# Mutating a nanobody against a PTS EIIB domain

The target is a PTS EIIB type-2 domain-containing protein from Anaerolineae, possibly just one domain of it. The site combines loop residues, including M1, D57 and Q74 to P77, with helical ones such as R54, L101 and Q102.

Target sequence: MRIIIISGCSAGVAHSKMITAALRKELESRQFEVAVEEHGGWGSPKRIDSEFIRTADLVILVTAIRIMGMERFQHLPIYKEEVHKALMNPKETVDKALEMLQNVKKE

Starting nanobody: QVQLVESGGGLVQAGGSLRLSCAASGFTDNIYIAHWYRQAPGKEREWVAAINWSNGNSHYADSVKGRFTISRDNAKNTVYLQMNSLKPEDTAVYYCNVKALGRGGRSEEYWGQGTQVTVSA

In silico complex, binder last:
Amino acid sequence: MRIIIISGCSAGVAHSKMITAALRKELESRQFEVAVEEHGGWGSPKRIDSEFIRTADLVILVTAIRIMGMERFQHLPIYKEEVHKALMNPKETVDKALEMLQNVKKE
Amino acid sequence: QVQLVESGGGLVQAGGSLRLSCAASGFTDNIYIAHWYRQAPGKEREWVAAINWSNGNSHYADSVKGRFTISRDNAKNTVYLQMNSLKPEDTAVYYCNVKALGRGGRSEEYWGQGTQVTVSA
């Protein structure tokens, strides 16, 4: 399973990196492939490779700011989580994201 | 047993239209993403389009944007590709691809056999 983490914090990219590091550690311990995109720093973030985006399974979105370029992910299931919850309990955030994918709901 | 059965390919003149179908069987309500890919002779496989199974949001390669439309019918577990304003460059074998949750919540990826699309000048 390939999972994308998008983080964003107005306080700067260091906080965004803390979020992605916590979630990445949890996801990789479960043998998932992970790509990250950290927003809120100077300049544009390093964007995830397009092939990874096309073949991904799930996006975990943890942001307090607007994320530019979200149209790249519009074909993917997206689980949105609050910044403080993701930092305090990354295991629960991952569990809920996977639960969303298992509980297929028609819109 | 999961099976993908593609249909709708054929020969068409430039400027014409085709509608591809990909019927998925053996899936319940656990499909979450579907794709179309294509491969022309001597070229690498190229991504064409994707659709979020839950909400129908779609994403397209630049080469087909505005001409092709991916869609799905949840009741029939079927993915479609409506191809309009076809060009000779669209000539390829078209493959559907679905991602679904299998037993135990594992992600599984399935491919169709492919259907030939030929666009004559």

Numbering is sequential along each chain, with no antibody scheme. Each step mutates the parent, the best nanobody so far. All structures and binding effects are computed, and only experiments could confirm them.

## 1. What does S54G/G105N do?

S54 in CDR2 grazes target E107, and G105 in CDR3 grazes target Q102. The double mutant is expected to be a stronger binder and becomes the parent. N105 lies against target L98 and hydrogen bonds to Q102, while binder W53 gains contact with target K105. The new amide may help, but so may the smaller residue at 54.

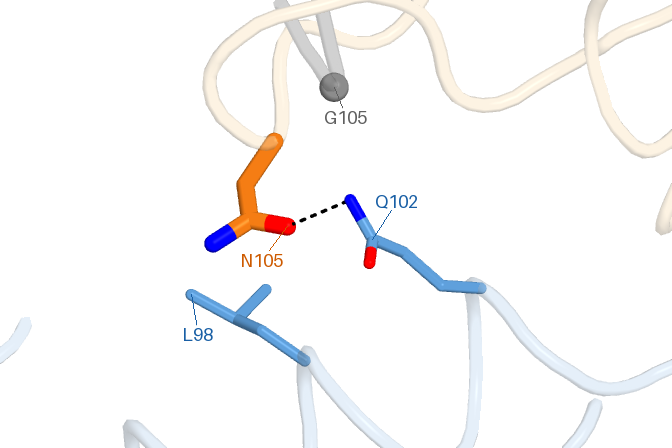
G105N near target L98 and Q102, with the old side chain gray, the new one orange and target residues blue. The close-ups each come from a single predicted structure, whose polar contacts are dashed; a bond that most other predictions lack is treated as absent in the text.

## 2. How does arginine compare in K99R?

K99 in CDR3 forms a salt bridge with target D57 and a hydrogen bond to the T55 backbone. The predicted effect is strongly negative. No reliable binding pose emerges, suggesting that charge alone is insufficient and arginine's broader tip fits poorly.

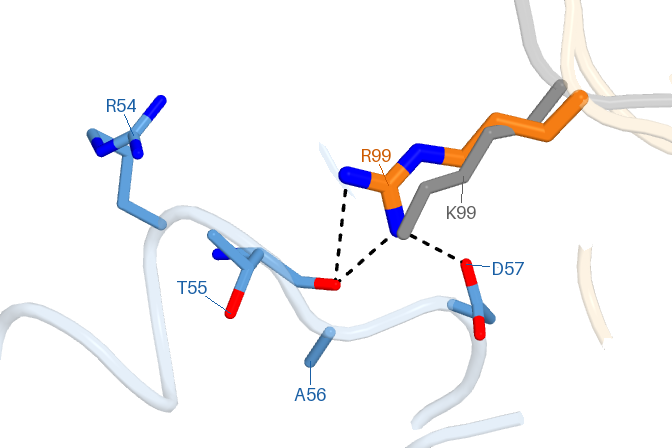
K99R beside target R54, T55, A56 and D57.

## 3. Does L101I matter?

The binder's L101, in CDR3, rests against the target's L101 and Q102. Isoleucine is expected to enhance affinity and is kept. It touches the same residues, and binder G102 gains a backbone hydrogen bond to target Q102. Branching nearer the backbone may steady the loop.

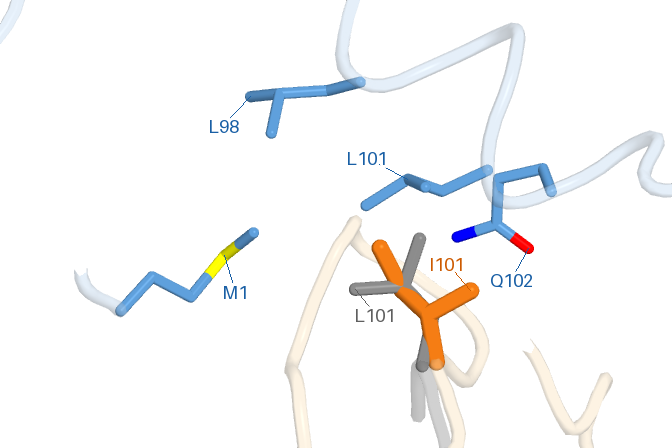
L101I among target M1, L98, L101 and Q102.

## 4. What about E108A?

E108 in CDR3 has no lasting contact with the target. Predicted affinity is essentially unchanged, so the parent stays. Alanine makes no steady contact either, although binder N30 shifts its hydrogen bond from the backbone of target Q102 to that of L101.

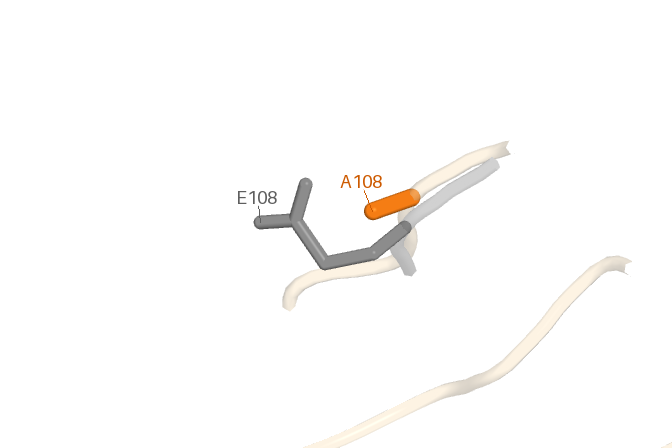
E108A, with no target residue close enough to draw.

## 5. How does G54V fare?

G54 in CDR2 skims target V104 and E107. The mutant is expected to be a much weaker binder. Valine only brushes target K105, so the contacts explain little. The loop may need a backbone shape that glycine adopts more easily.

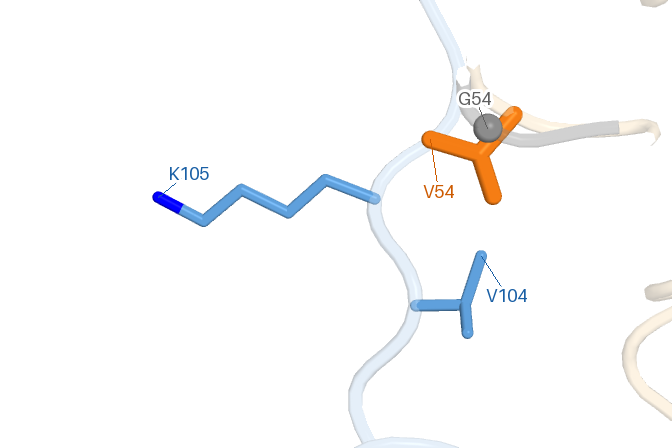
G54V near target V104 and K105.

## 6. What comes of I33G/S107M/E108A?

I33 in CDR1 sits against target D57 and P77. In CDR3, S107 touches target M1, while E108 has no steady partner. The predicted effect is positive, and all three mutations enter the parent.

G33 gives up its contacts, and M107 still meets target M1. Binder N30 gains a hydrogen bond to target Q102, and binder N52 a backbone-to-backbone one with target H75. Losing bulk at 33 may let the loops settle closer, or methionine may offer better nonpolar packing. E108A was neutral alone, but the other two cannot be separated.

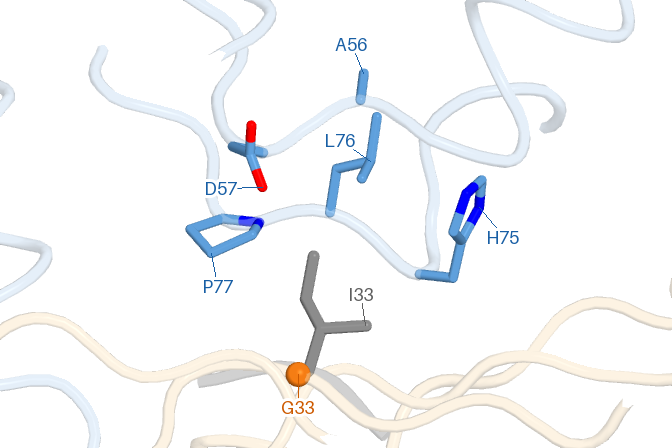
I33G facing target D57, H75, L76 and P77.

## 7. Where does N57Q/I101L lead?

N57 in CDR2 contacts target Q74, and I101 contacts target L101 and Q102. This pair is expected to reduce affinity. Both replacements keep those partners, but binder N30 and G102 each lose a hydrogen bond to target Q102. That fits the preference for isoleucine in step 3, though N57Q may contribute.

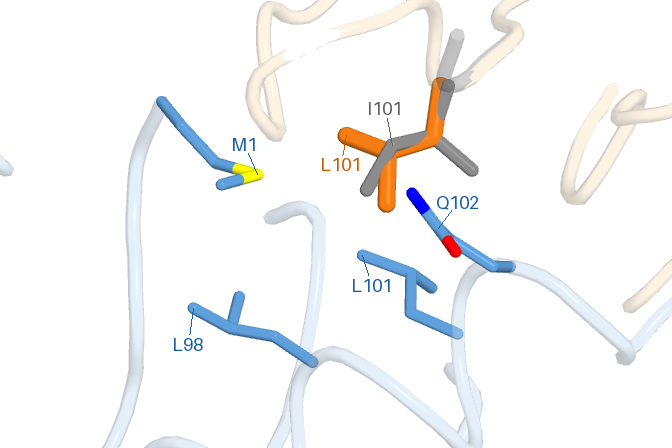
I101L among target M1, L98, L101 and Q102.

## 8. What happens with W53Q/H59E/G102Y?

In CDR2, W53 leans on target K105, while H59 touches target R72 and hydrogen bonds to H75. The backbone of G102 bonds to target Q102. The result is expected to be a weaker binder.

Q53 still reaches target K105, but E59 retains only packing against H75, and Y102 hardly meets Q102. Despite new contacts elsewhere, the lost hydrogen bonds may account for the decline.

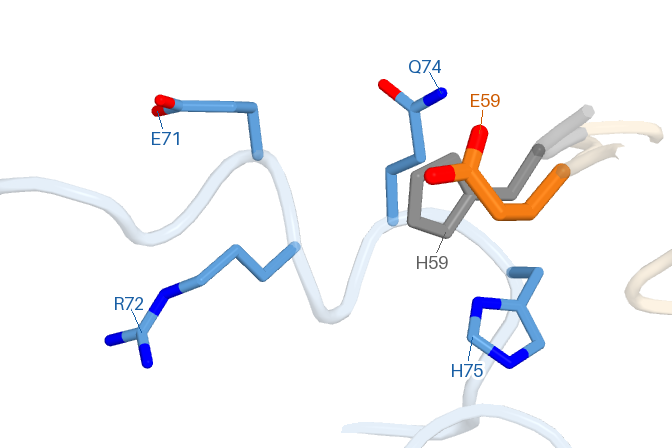
H59E near target E71, R72, Q74 and H75.

## 9. How does CDR2 respond to W53R/G54M?

W53 rests on target K105, and G54 lightly touches V104 and E107. These mutations are expected to reduce affinity sharply. M54 packs against target P77, M100 and V104, but R53 leaves K105, and the hydrogen bonds gained in step 6 disappear. Methionine may displace the loop, and arginine may be unwelcome near the target's lysines.

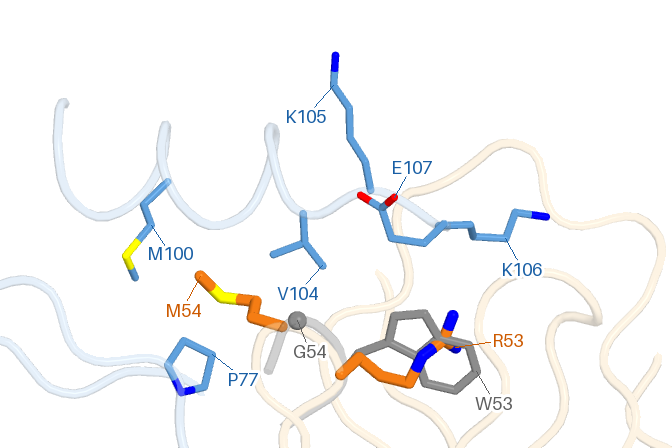
W53R/G54M near target P77, M100 and V104 to E107.

## 10. What does N52Y change?

N52 in CDR2 nestles against target H75 and hydrogen bonds to the backbones of H75 and L76. The predicted effect is severely negative. The complex cannot be modelled with confidence, probably because a bulky ring cannot replace a small amide so close to the target's main chain.

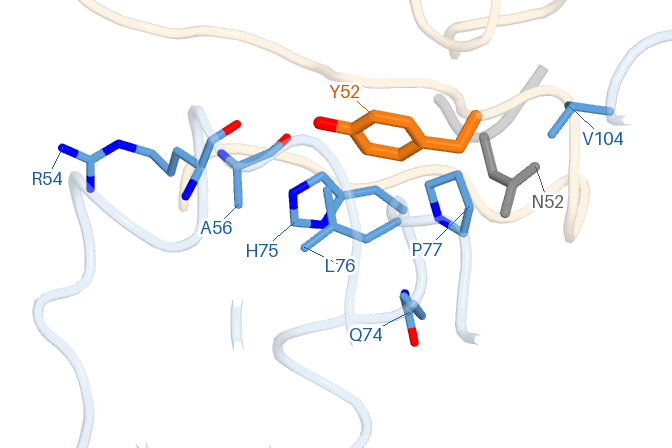
N52Y laid onto the parent's pose, near target Q74, H75, L76 and P77.

## 11. And N30R/I101L?

N30 in CDR1 hydrogen bonds to both the backbone and side chain of target Q102, which I101 also touches along with target L101. A much weaker binder is expected. R30 keeps the bond to the backbone but loses the other, and binder G102 loses its bond too. Both mutations plausibly loosen the hold on target Q102.

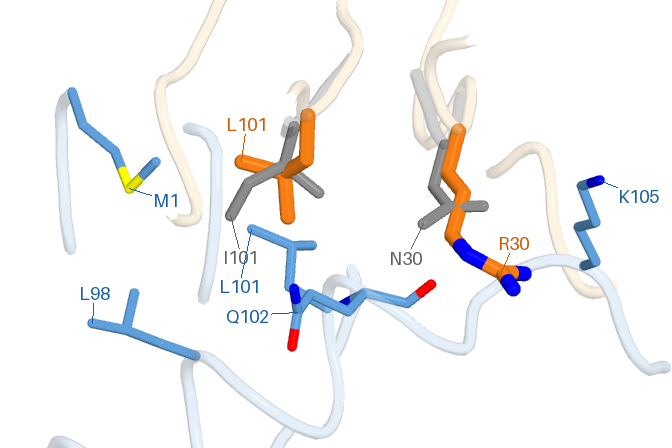
N30R/I101L around target L98, L101, Q102 and K105.

## 12. What is the effect of N55L/G102E?

N55 in CDR2 has no regular target partner, while G102 bonds to target Q102 through its backbone. Predicted affinity falls steeply. With no dependable pose, the cause is unclear, though both variants that replace binder G102 fare worse, hinting that this loop needs glycine.

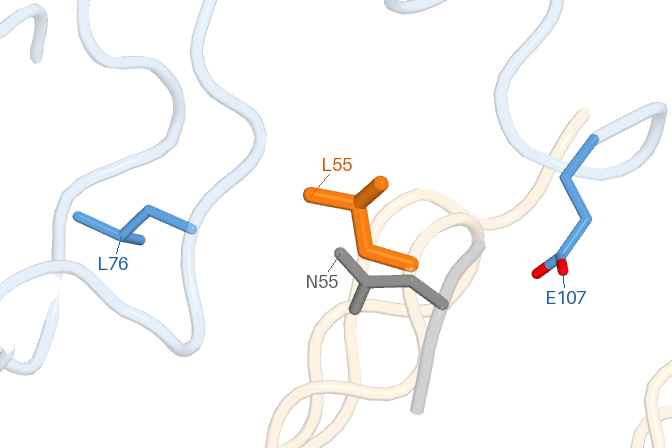
N55L laid onto the parent's pose, near target L76 and E107.

## 13. How does G54S/I101L/M107P compare?

G54 skims target V104 and E107, I101 meets target L101 and Q102, and M107 lies against target M1. The combination is expected to reduce affinity greatly. Direct contacts change little, but hydrogen bonds from binder N30 to target Q102 and from framework N74 to target K105 vanish. Two mutations undo earlier changes, and proline may also distort CDR3.

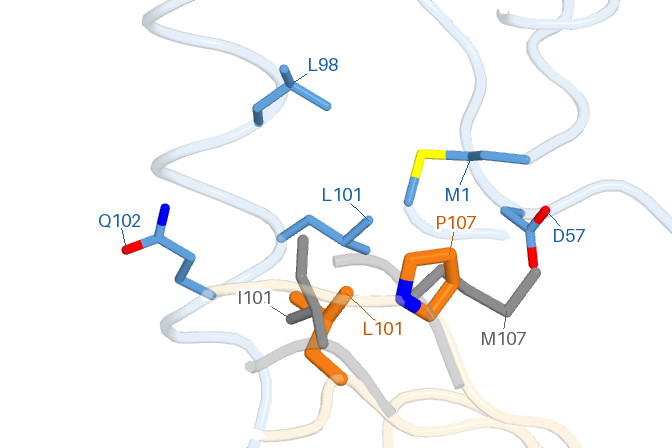
I101L/M107P near target M1, D57, L98, L101 and Q102.

## 14. What follows from N52R/N57A/N105D?

These asparagines all touch the target: N52 at H75 and L76, N57 at Q74, and N105 at L98 and Q102. The mutant is expected to be a far weaker binder. It has no convincing pose. Crowding at 52 would echo step 10, but the other mutations could share the blame.

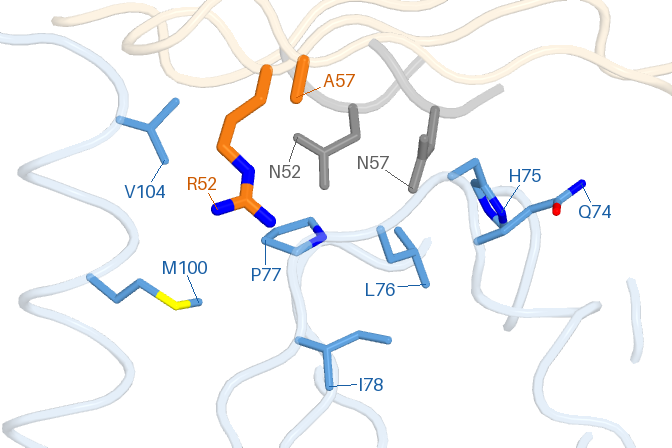
N52R/N57A beside target Q74 to I78, M100 and V104.

## 15. How does N30P/S58T play out?

N30 hydrogen bonds to target Q102, and the backbone of S58 in CDR2 bonds to target Q74. The predicted effect is heavily negative. T58 preserves its bond, whereas P30 merely touches Q102, and binder Y32 slips off target P77 and V104. Proline, which cannot donate a hydrogen bond, seems the likelier cause.

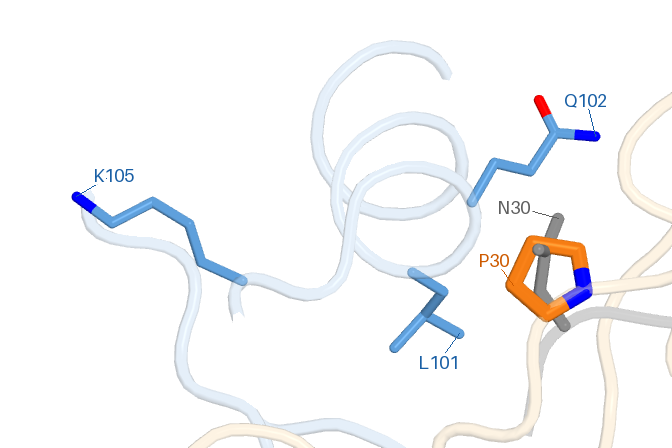
N30P near target L101, Q102 and K105.

## 16. What about S58A?

S58 reaches target Q74 through a backbone hydrogen bond. The predicted effect is neutral, and the parent is retained. Alanine makes the same bond, suggesting that the hydroxyl is dispensable.

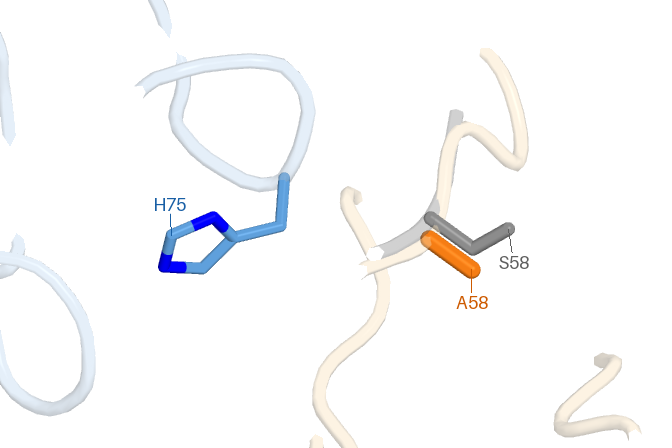
S58A near target H75.

## What the target wants

The best design comes from step 6. It carries I33G/S54G/L101I/G105N/S107M/E108A and is expected to be a much stronger binder than the start, with a confidently modelled interface.

Final nanobody: QVQLVESGGGLVQAGGSLRLSCAASGFTDNIYGAHWYRQAPGKEREWVAAINWGNGNSHYADSVKGRFTISRDNAKNTVYLQMNSLKPEDTAVYYCNVKAIGRGNRMAEYWGQGTQVTVSA

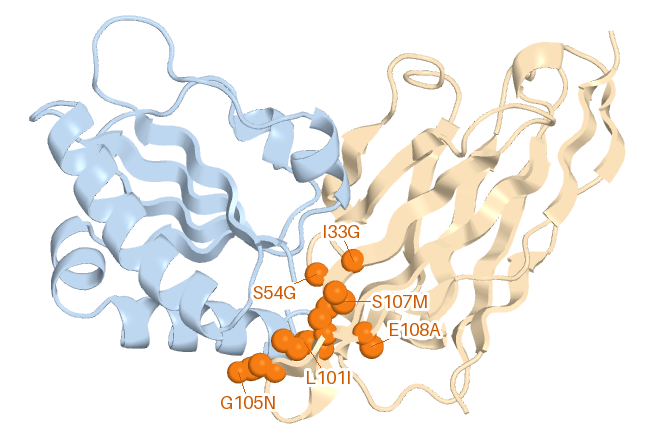
The final complex, with the target pale blue, the binder pale orange and mutated side chains as orange spheres.

The predictions favor lysine at binder position 99, facing target D57, and a compact asparagine at 52 against the H75–L76 backbone. Around target Q102, they favor isoleucine at 101 and the hydrogen bonds of binder N30, G102 and N105, although those last three change only in combinations.

Aromatic binder residues fill out the interface: Y32 on target D57 and P77, W47 on R54, W53 on K105 and H59 on H75. Binder positions 58 and 108 tolerate alanine.

The predictions argue against bulk at 52, arginine at 99 and replacing glycine at 54. Even a mutation that adds packing can accompany a large predicted loss when the surrounding hydrogen bonds give way.